The target is the transcriptional activator protein CopR from Mesorhizobium.

Target sequence: MSNGAVLVVEDETMILLDLESALEEAGFEVVSAGNAADAMALFDADPAKFKALLSDIRLGPGPSGWEIARHVRQANITIPIVYISGDSAGQWGVEGVPNSIMITKPFFLPQVITAISTLLNQQTLLEPPTG

Starting binder sequence: SFEEEDERLWYFLRLLVRKFRKRFARRSPEAARELRRLEREIKRLGVRGVARGFRELDELIERLPREFSEEIRRDEEQLFREFREFIEARRRAQ

Co-folded model of the target and the binder:
């Protein structure tokens, strides 16, 4: 497993607890935030720490998961990004960053693991396996 | 049902305690050790002991330094709010 944490942003505690547990059991290090401001502050303090973003789109007051993803991609243009949405996928085509995955609620935890792993593997396949 | 509700609360209590045990491991080994002990007790008590589990968490929160206790309390309070809304939504759907 590569070094680095998955930044998980979710304002519902029950969902966040489930996501953290599932990601940790799959072998990921997790850093979590309950809102966009905290998520961006955590990321900006050490951008190199993070290897993926998993974010709910609607996070209550303040910026949305769309803004977090754009912010993070400014520092790491290829970082894996997975969105979680309670709404239909209509906005993803306009608001979503390139090469991201969206998962609709209700979802199963393995979907999240698969999405993150898929994007991480795509990143790896684009890089030469030997230096 | 009442048993299903307690099963769900017990599940989230365990995850909440585990989350903070891990979060505090390097920041306060003492807090993490207390949370590990609580985590084991919650598992031993099972679903029928969920109310006692939350009471023991609240007692631990009162003993911890404010920095750590506020983090746990915030998440615990939000968990209860969300759980109440979940139950109310299920009643409206039935």

All structures and binding effects described here are predicted by computation, and none is measured.

## Candidate 1

For K19H+E82K, predicted binding to the target is lower. In the starting binder, K19 on helix 1 lies against target L17 and E20, while E82 on helix 4 touches target E12 and T13 and hydrogen-bonds to the backbone of T13 and M14. Lysine cannot accept such bonds, but the candidate has no reliable placement, leaving the cause open.

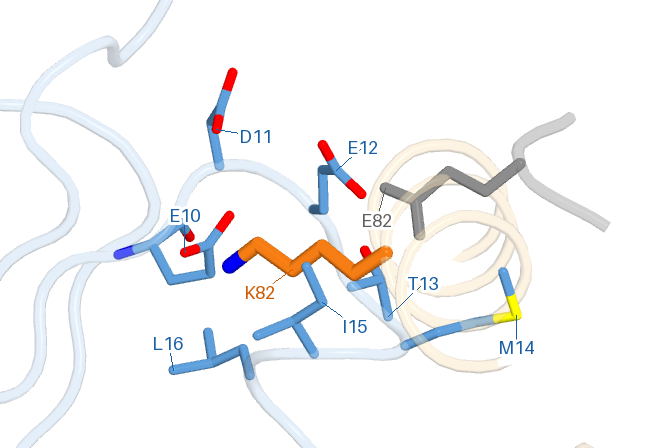
E82K overlaid on the starting pose near target E12, T13 and M14, with the old side chain gray, the new one orange and target residues blue. These views use one predicted model apiece and draw its polar contacts as dashes; only those that persist from model to model count as bonds in the text.

## Candidate 2

L79K+E82N seems to diminish predicted affinity. Binder L79, on helix 4, rests against target M14. Lysine puts a charge at this nonpolar contact, and the shorter asparagine may not reach the target backbone. Both explanations are inferences, since the binding geometry is uncertain.

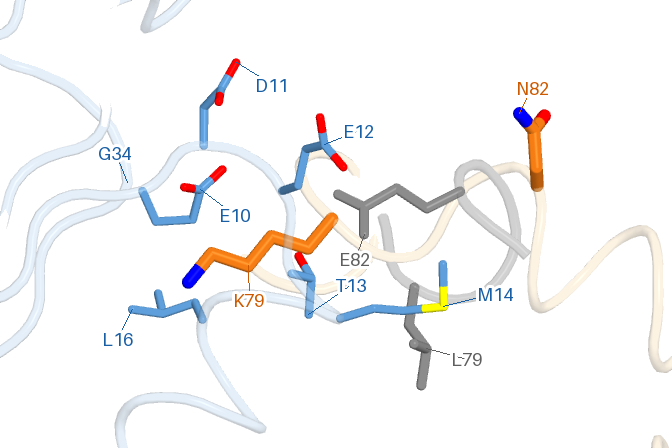
L79K+E82N overlaid on the starting pose near target E12, T13 and M14.

## Candidate 3

The mutant F12L+E82N shows diminished predicted binding. Binder F12 spans M14, L17 and D18 on the target helix, a surface that leucine may cover less fully. With E82 also replaced and no dependable complex, neither edit can be singled out.

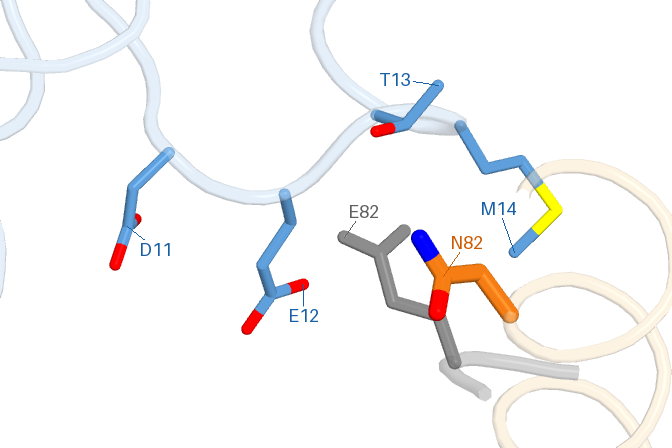
E82N beside target D11, E12, T13 and M14.

## Candidate 4

For L15Q+L16K, computed binding is lower. Binder L15 contacts target L17 and S21, and binder L16 just grazes L17. Polar replacements plausibly make poor partners for that target leucine, although the new contacts are unresolved.

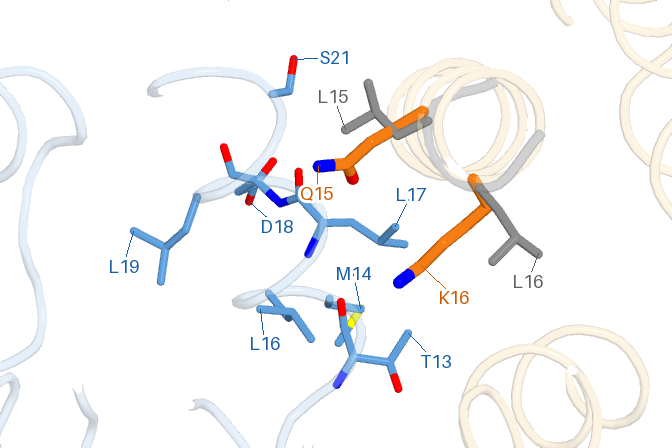
L15Q+L16K overlaid on the starting pose near target L17 and S21.

## Candidate 5

L16V+L79N appears to weaken predicted affinity, and the candidate docks ambiguously. Valine shortens the binder's reach toward target L17, while asparagine offers target M14 a polar amide in place of leucine. Either could reduce nonpolar contact.

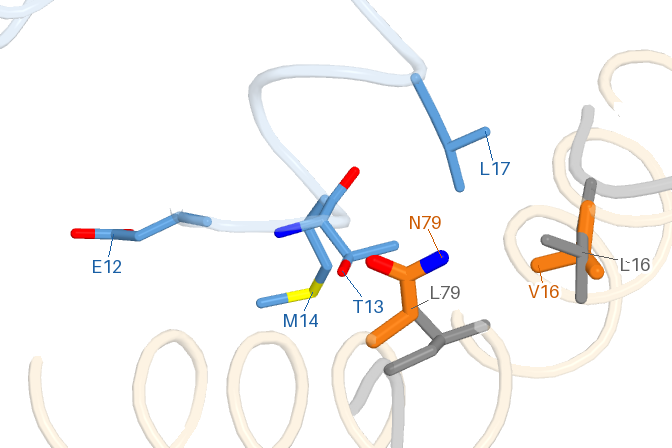
L16V+L79N overlaid on the starting pose near target M14 and L17.

## Candidate 6

With K22R+E82H, modelled binding is diminished. Binder K22, on helix 1, forms a salt bridge with target E24. Arginine keeps the charge, whereas histidine may not reproduce the backbone hydrogen bonds of E82. No trustworthy arrangement emerges to distinguish their effects.

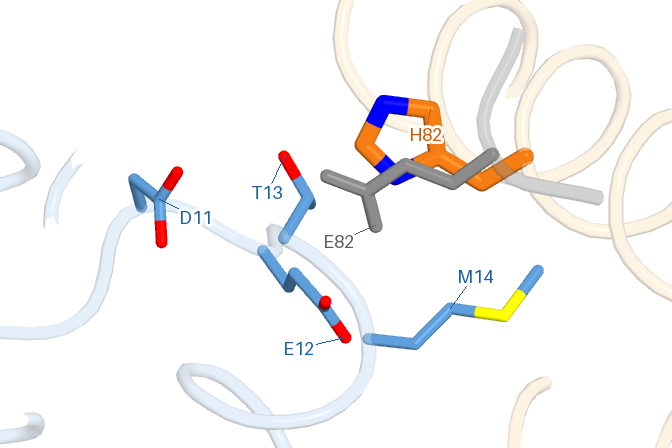
E82H beside target D11, E12, T13 and M14.

## Candidate 7

For Y11E+L57F, predicted binding is lower, with no settled orientation. Binder Y11 leans on target D18 and hydrogen-bonds to it, so glutamate here probably brings like charges together. L57, on binder helix 3, has no persistent target contact, though a bulkier residue could act through the fold.

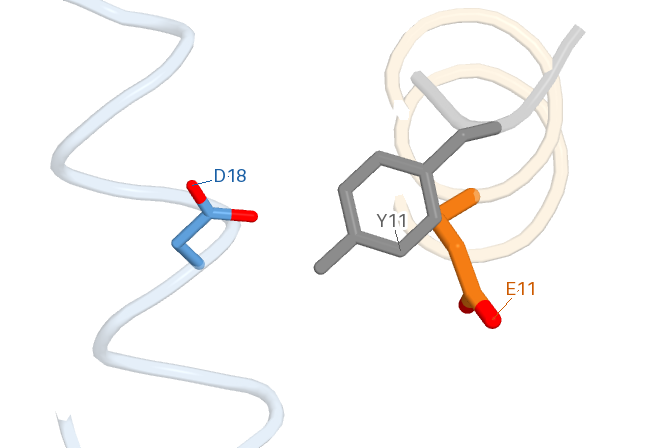
Y11E beside target D18.

## Candidate 8

Y11H+L16D seems to reduce computed affinity. Histidine may fall short of target D18, and aspartate places a negative charge near target L17, on an already acidic face. The geometry is too uncertain to confirm either idea, and the starting design remains the current lead.

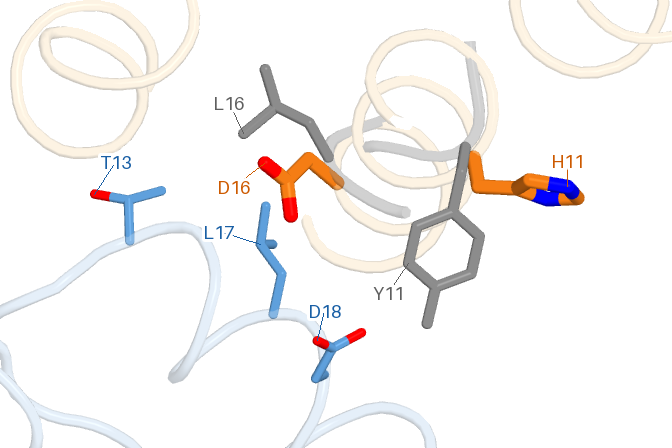
Y11H+L16D overlaid on the starting pose near target L17 and D18.

## Candidate 9

The mutant F12Y+E62R shows enhanced predicted binding. Binder Y12 keeps the ring's contacts with target M14, L17 and D18 and adds a hydrogen bond to D18, as its hydroxyl allows. Position 62, on binder helix 3, has no lasting target contact before or after, although arginine makes the binder more positive. The new bond is a plausible but unisolated cause, and both edits enter the current lead.

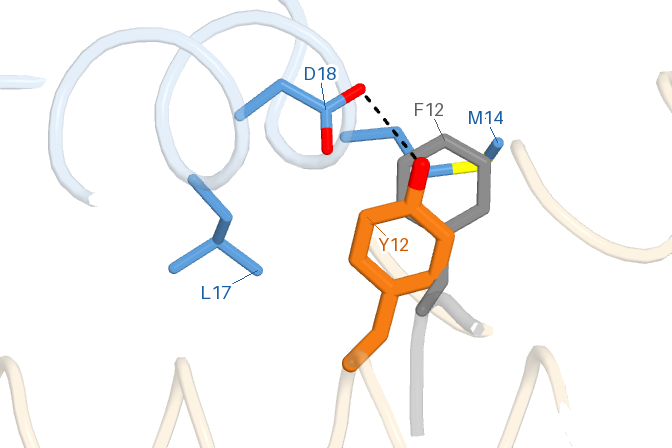
F12Y beside target M14, L17 and D18.

## Candidate 10

For R18K+K19H, predicted binding is much lower. In the current lead, binder R18 forms a salt bridge with target E24, and binder K19 meets target L17 and E20. Lysine preserves the charge at 18 but lacks arginine's reach and broad hydrogen-bonding group. That may matter, though no credible complex shows which edit is responsible.

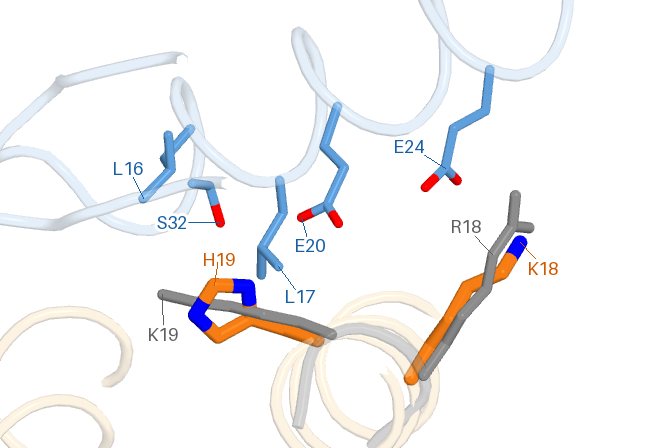
R18K+K19H overlaid on the lead's pose near target L17, E20 and E24.

## Candidate 11

L15I+E82Q appears to diminish predicted affinity sharply, and the placement becomes unreliable. Isoleucine branches close to the helix backbone and may fit target L17 and S21 less well than leucine. Glutamine keeps the size of binder E82 but may bond more weakly to the target backbone.

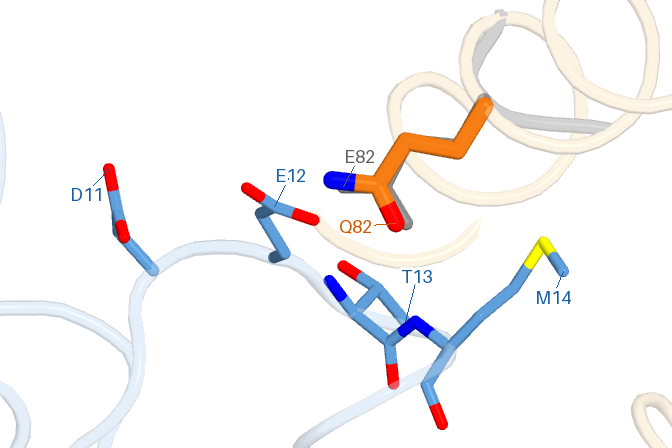
E82Q beside target D11, E12, T13 and M14.

## Candidate 12

With L16A+F86L, modelled binding is greatly diminished. In the current lead, binder L16 sits against target L17, and F86 on binder helix 4 against target M14. Both edits shrink these side chains, suggesting lost nonpolar coverage, although the resulting interface is undefined.

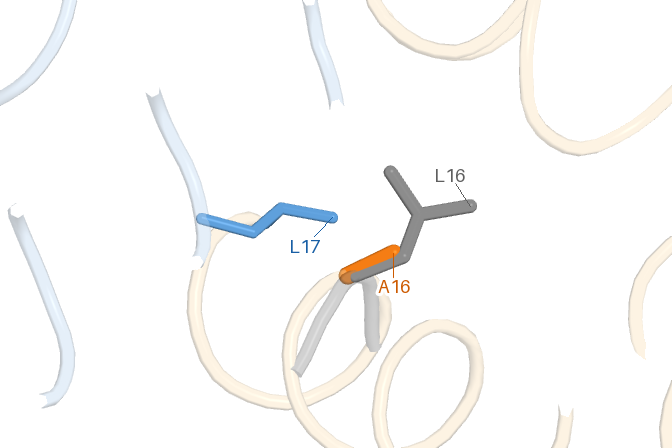
L16A beside target L17.

## Candidate 13

For K19H+E82K, predicted binding is much higher. Binder H19 retains contact with target L17 and E20 and gains a hydrogen bond to E20. Binder K82 gives up the backbone hydrogen bonds and lies along target E12 and M14, where its charge may suit the acidic surroundings. Binder Q78 gains contact with target E12 and a hydrogen bond to the T13 backbone, while binder L79 loses contact with T13.

The same pair fares worse in candidate 1, so its predicted benefit depends on the F12Y+E62R background. Perhaps Y12 steadies the interface enough for helix 4 to adjust. Both edits are carried forward.

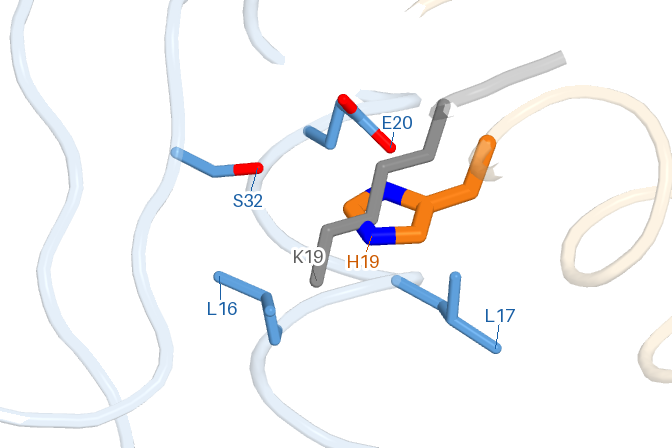
K19H beside target L16, L17, E20 and S32.

## Candidate 14

Y11K+I87R seems to enhance predicted affinity. Binder Y11 by now only brushes target D18 and S21, whereas K11 forms a salt bridge with D18. This charge pairing is consistent with the earlier loss involving Y11E. Position 87, on binder helix 4, has no regular target contact as either residue. Nearby, binder Q78 settles against target T13 and binder F83 against M14, while K82 leaves target E12. Both edits join the current lead, with their shares of the gain unknown.

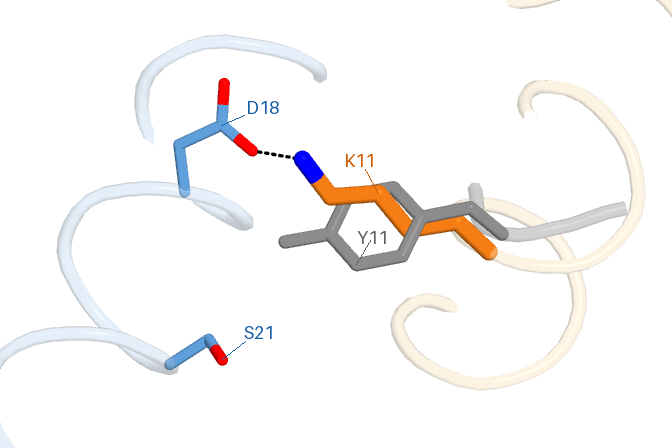
Y11K beside target D18 and S21.

## Candidate 15

The mutant R26E+R52E shows roughly preserved predicted binding. Binder R26, on helix 1, lies near the like-charged target K49, and glutamate removes this pairing without establishing a stable contact. Position 52, on binder helix 3, has no sustained target contact either way. The apparent repulsion may be unimportant, or its relief offset by lost positive charge. The current lead is unchanged.

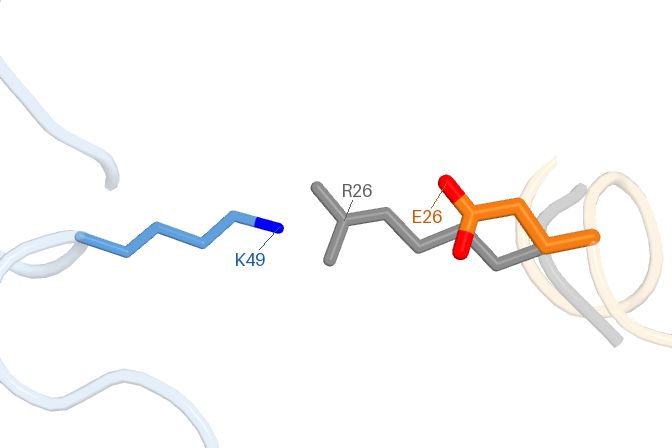
R26E beside target K49.

## Candidate 16

For H19R+L79Y, predicted binding is much lower. Binder H19 touches target L17 and hydrogen-bonds to target E20 and to S32 on a neighbouring strand, an arrangement the longer arginine may not fit. Tyrosine at 79 may crowd target M14. Without a convincing pose, both explanations remain tentative.

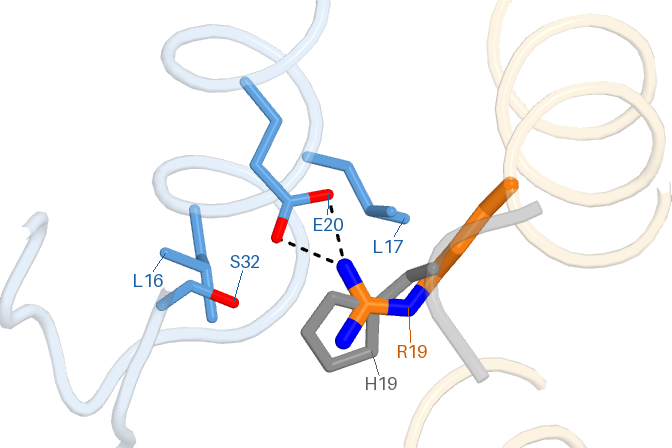
H19R beside target L16, L17, E20 and S32.

## The final design and the target's preferences

Candidate 14 is the best design overall, carrying Y11K+F12Y+K19H+E62R+E82K+I87R. Its predicted binding is far stronger than the starting design's, and its interface is modelled with confidence.

Final binder sequence: SFEEEDERLWKYLRLLVRHFRKRFARRSPEAARELRRLEREIKRLGVRGVARGFRELDELIRRLPREFSEEIRRDEEQLFRKFREFREARRRAQ

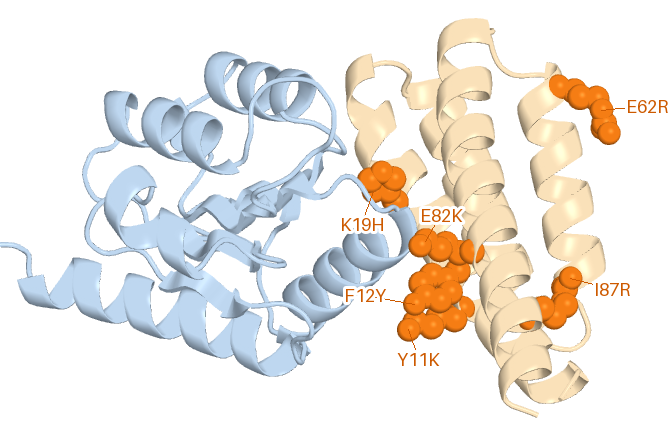
The final complex, with the target pale blue, the binder pale orange and side chains that differ from the start as orange spheres.

The predictions favor a binder that covers target M14 and L17 with nonpolar surface. Binder Y12 spans both, L15 and L16 meet L17, and L79, F83, F86 and the long side chain of K82 surround M14.

Around this centre, they favor positive charges and hydrogen-bonding groups. Binder K11 and the Y12 hydroxyl engage target D18, binder R18 pairs with target E24, and binder K22 with E20 and E24. The compact H19 bonds to target E20 and S32, while binder D75 and Q78 bond to target T13. H19 and K82 are favored together only with Y12 and R62 present.

The predictions argue against an acidic residue facing target D18, smaller or more polar replacements at binder positions 12, 15, 16, 79 and 86, branching at 15, lysine at 18, and extra bulk at 19 and 79. Because every candidate carries paired edits, these preferences apply most securely to the combinations and backgrounds examined.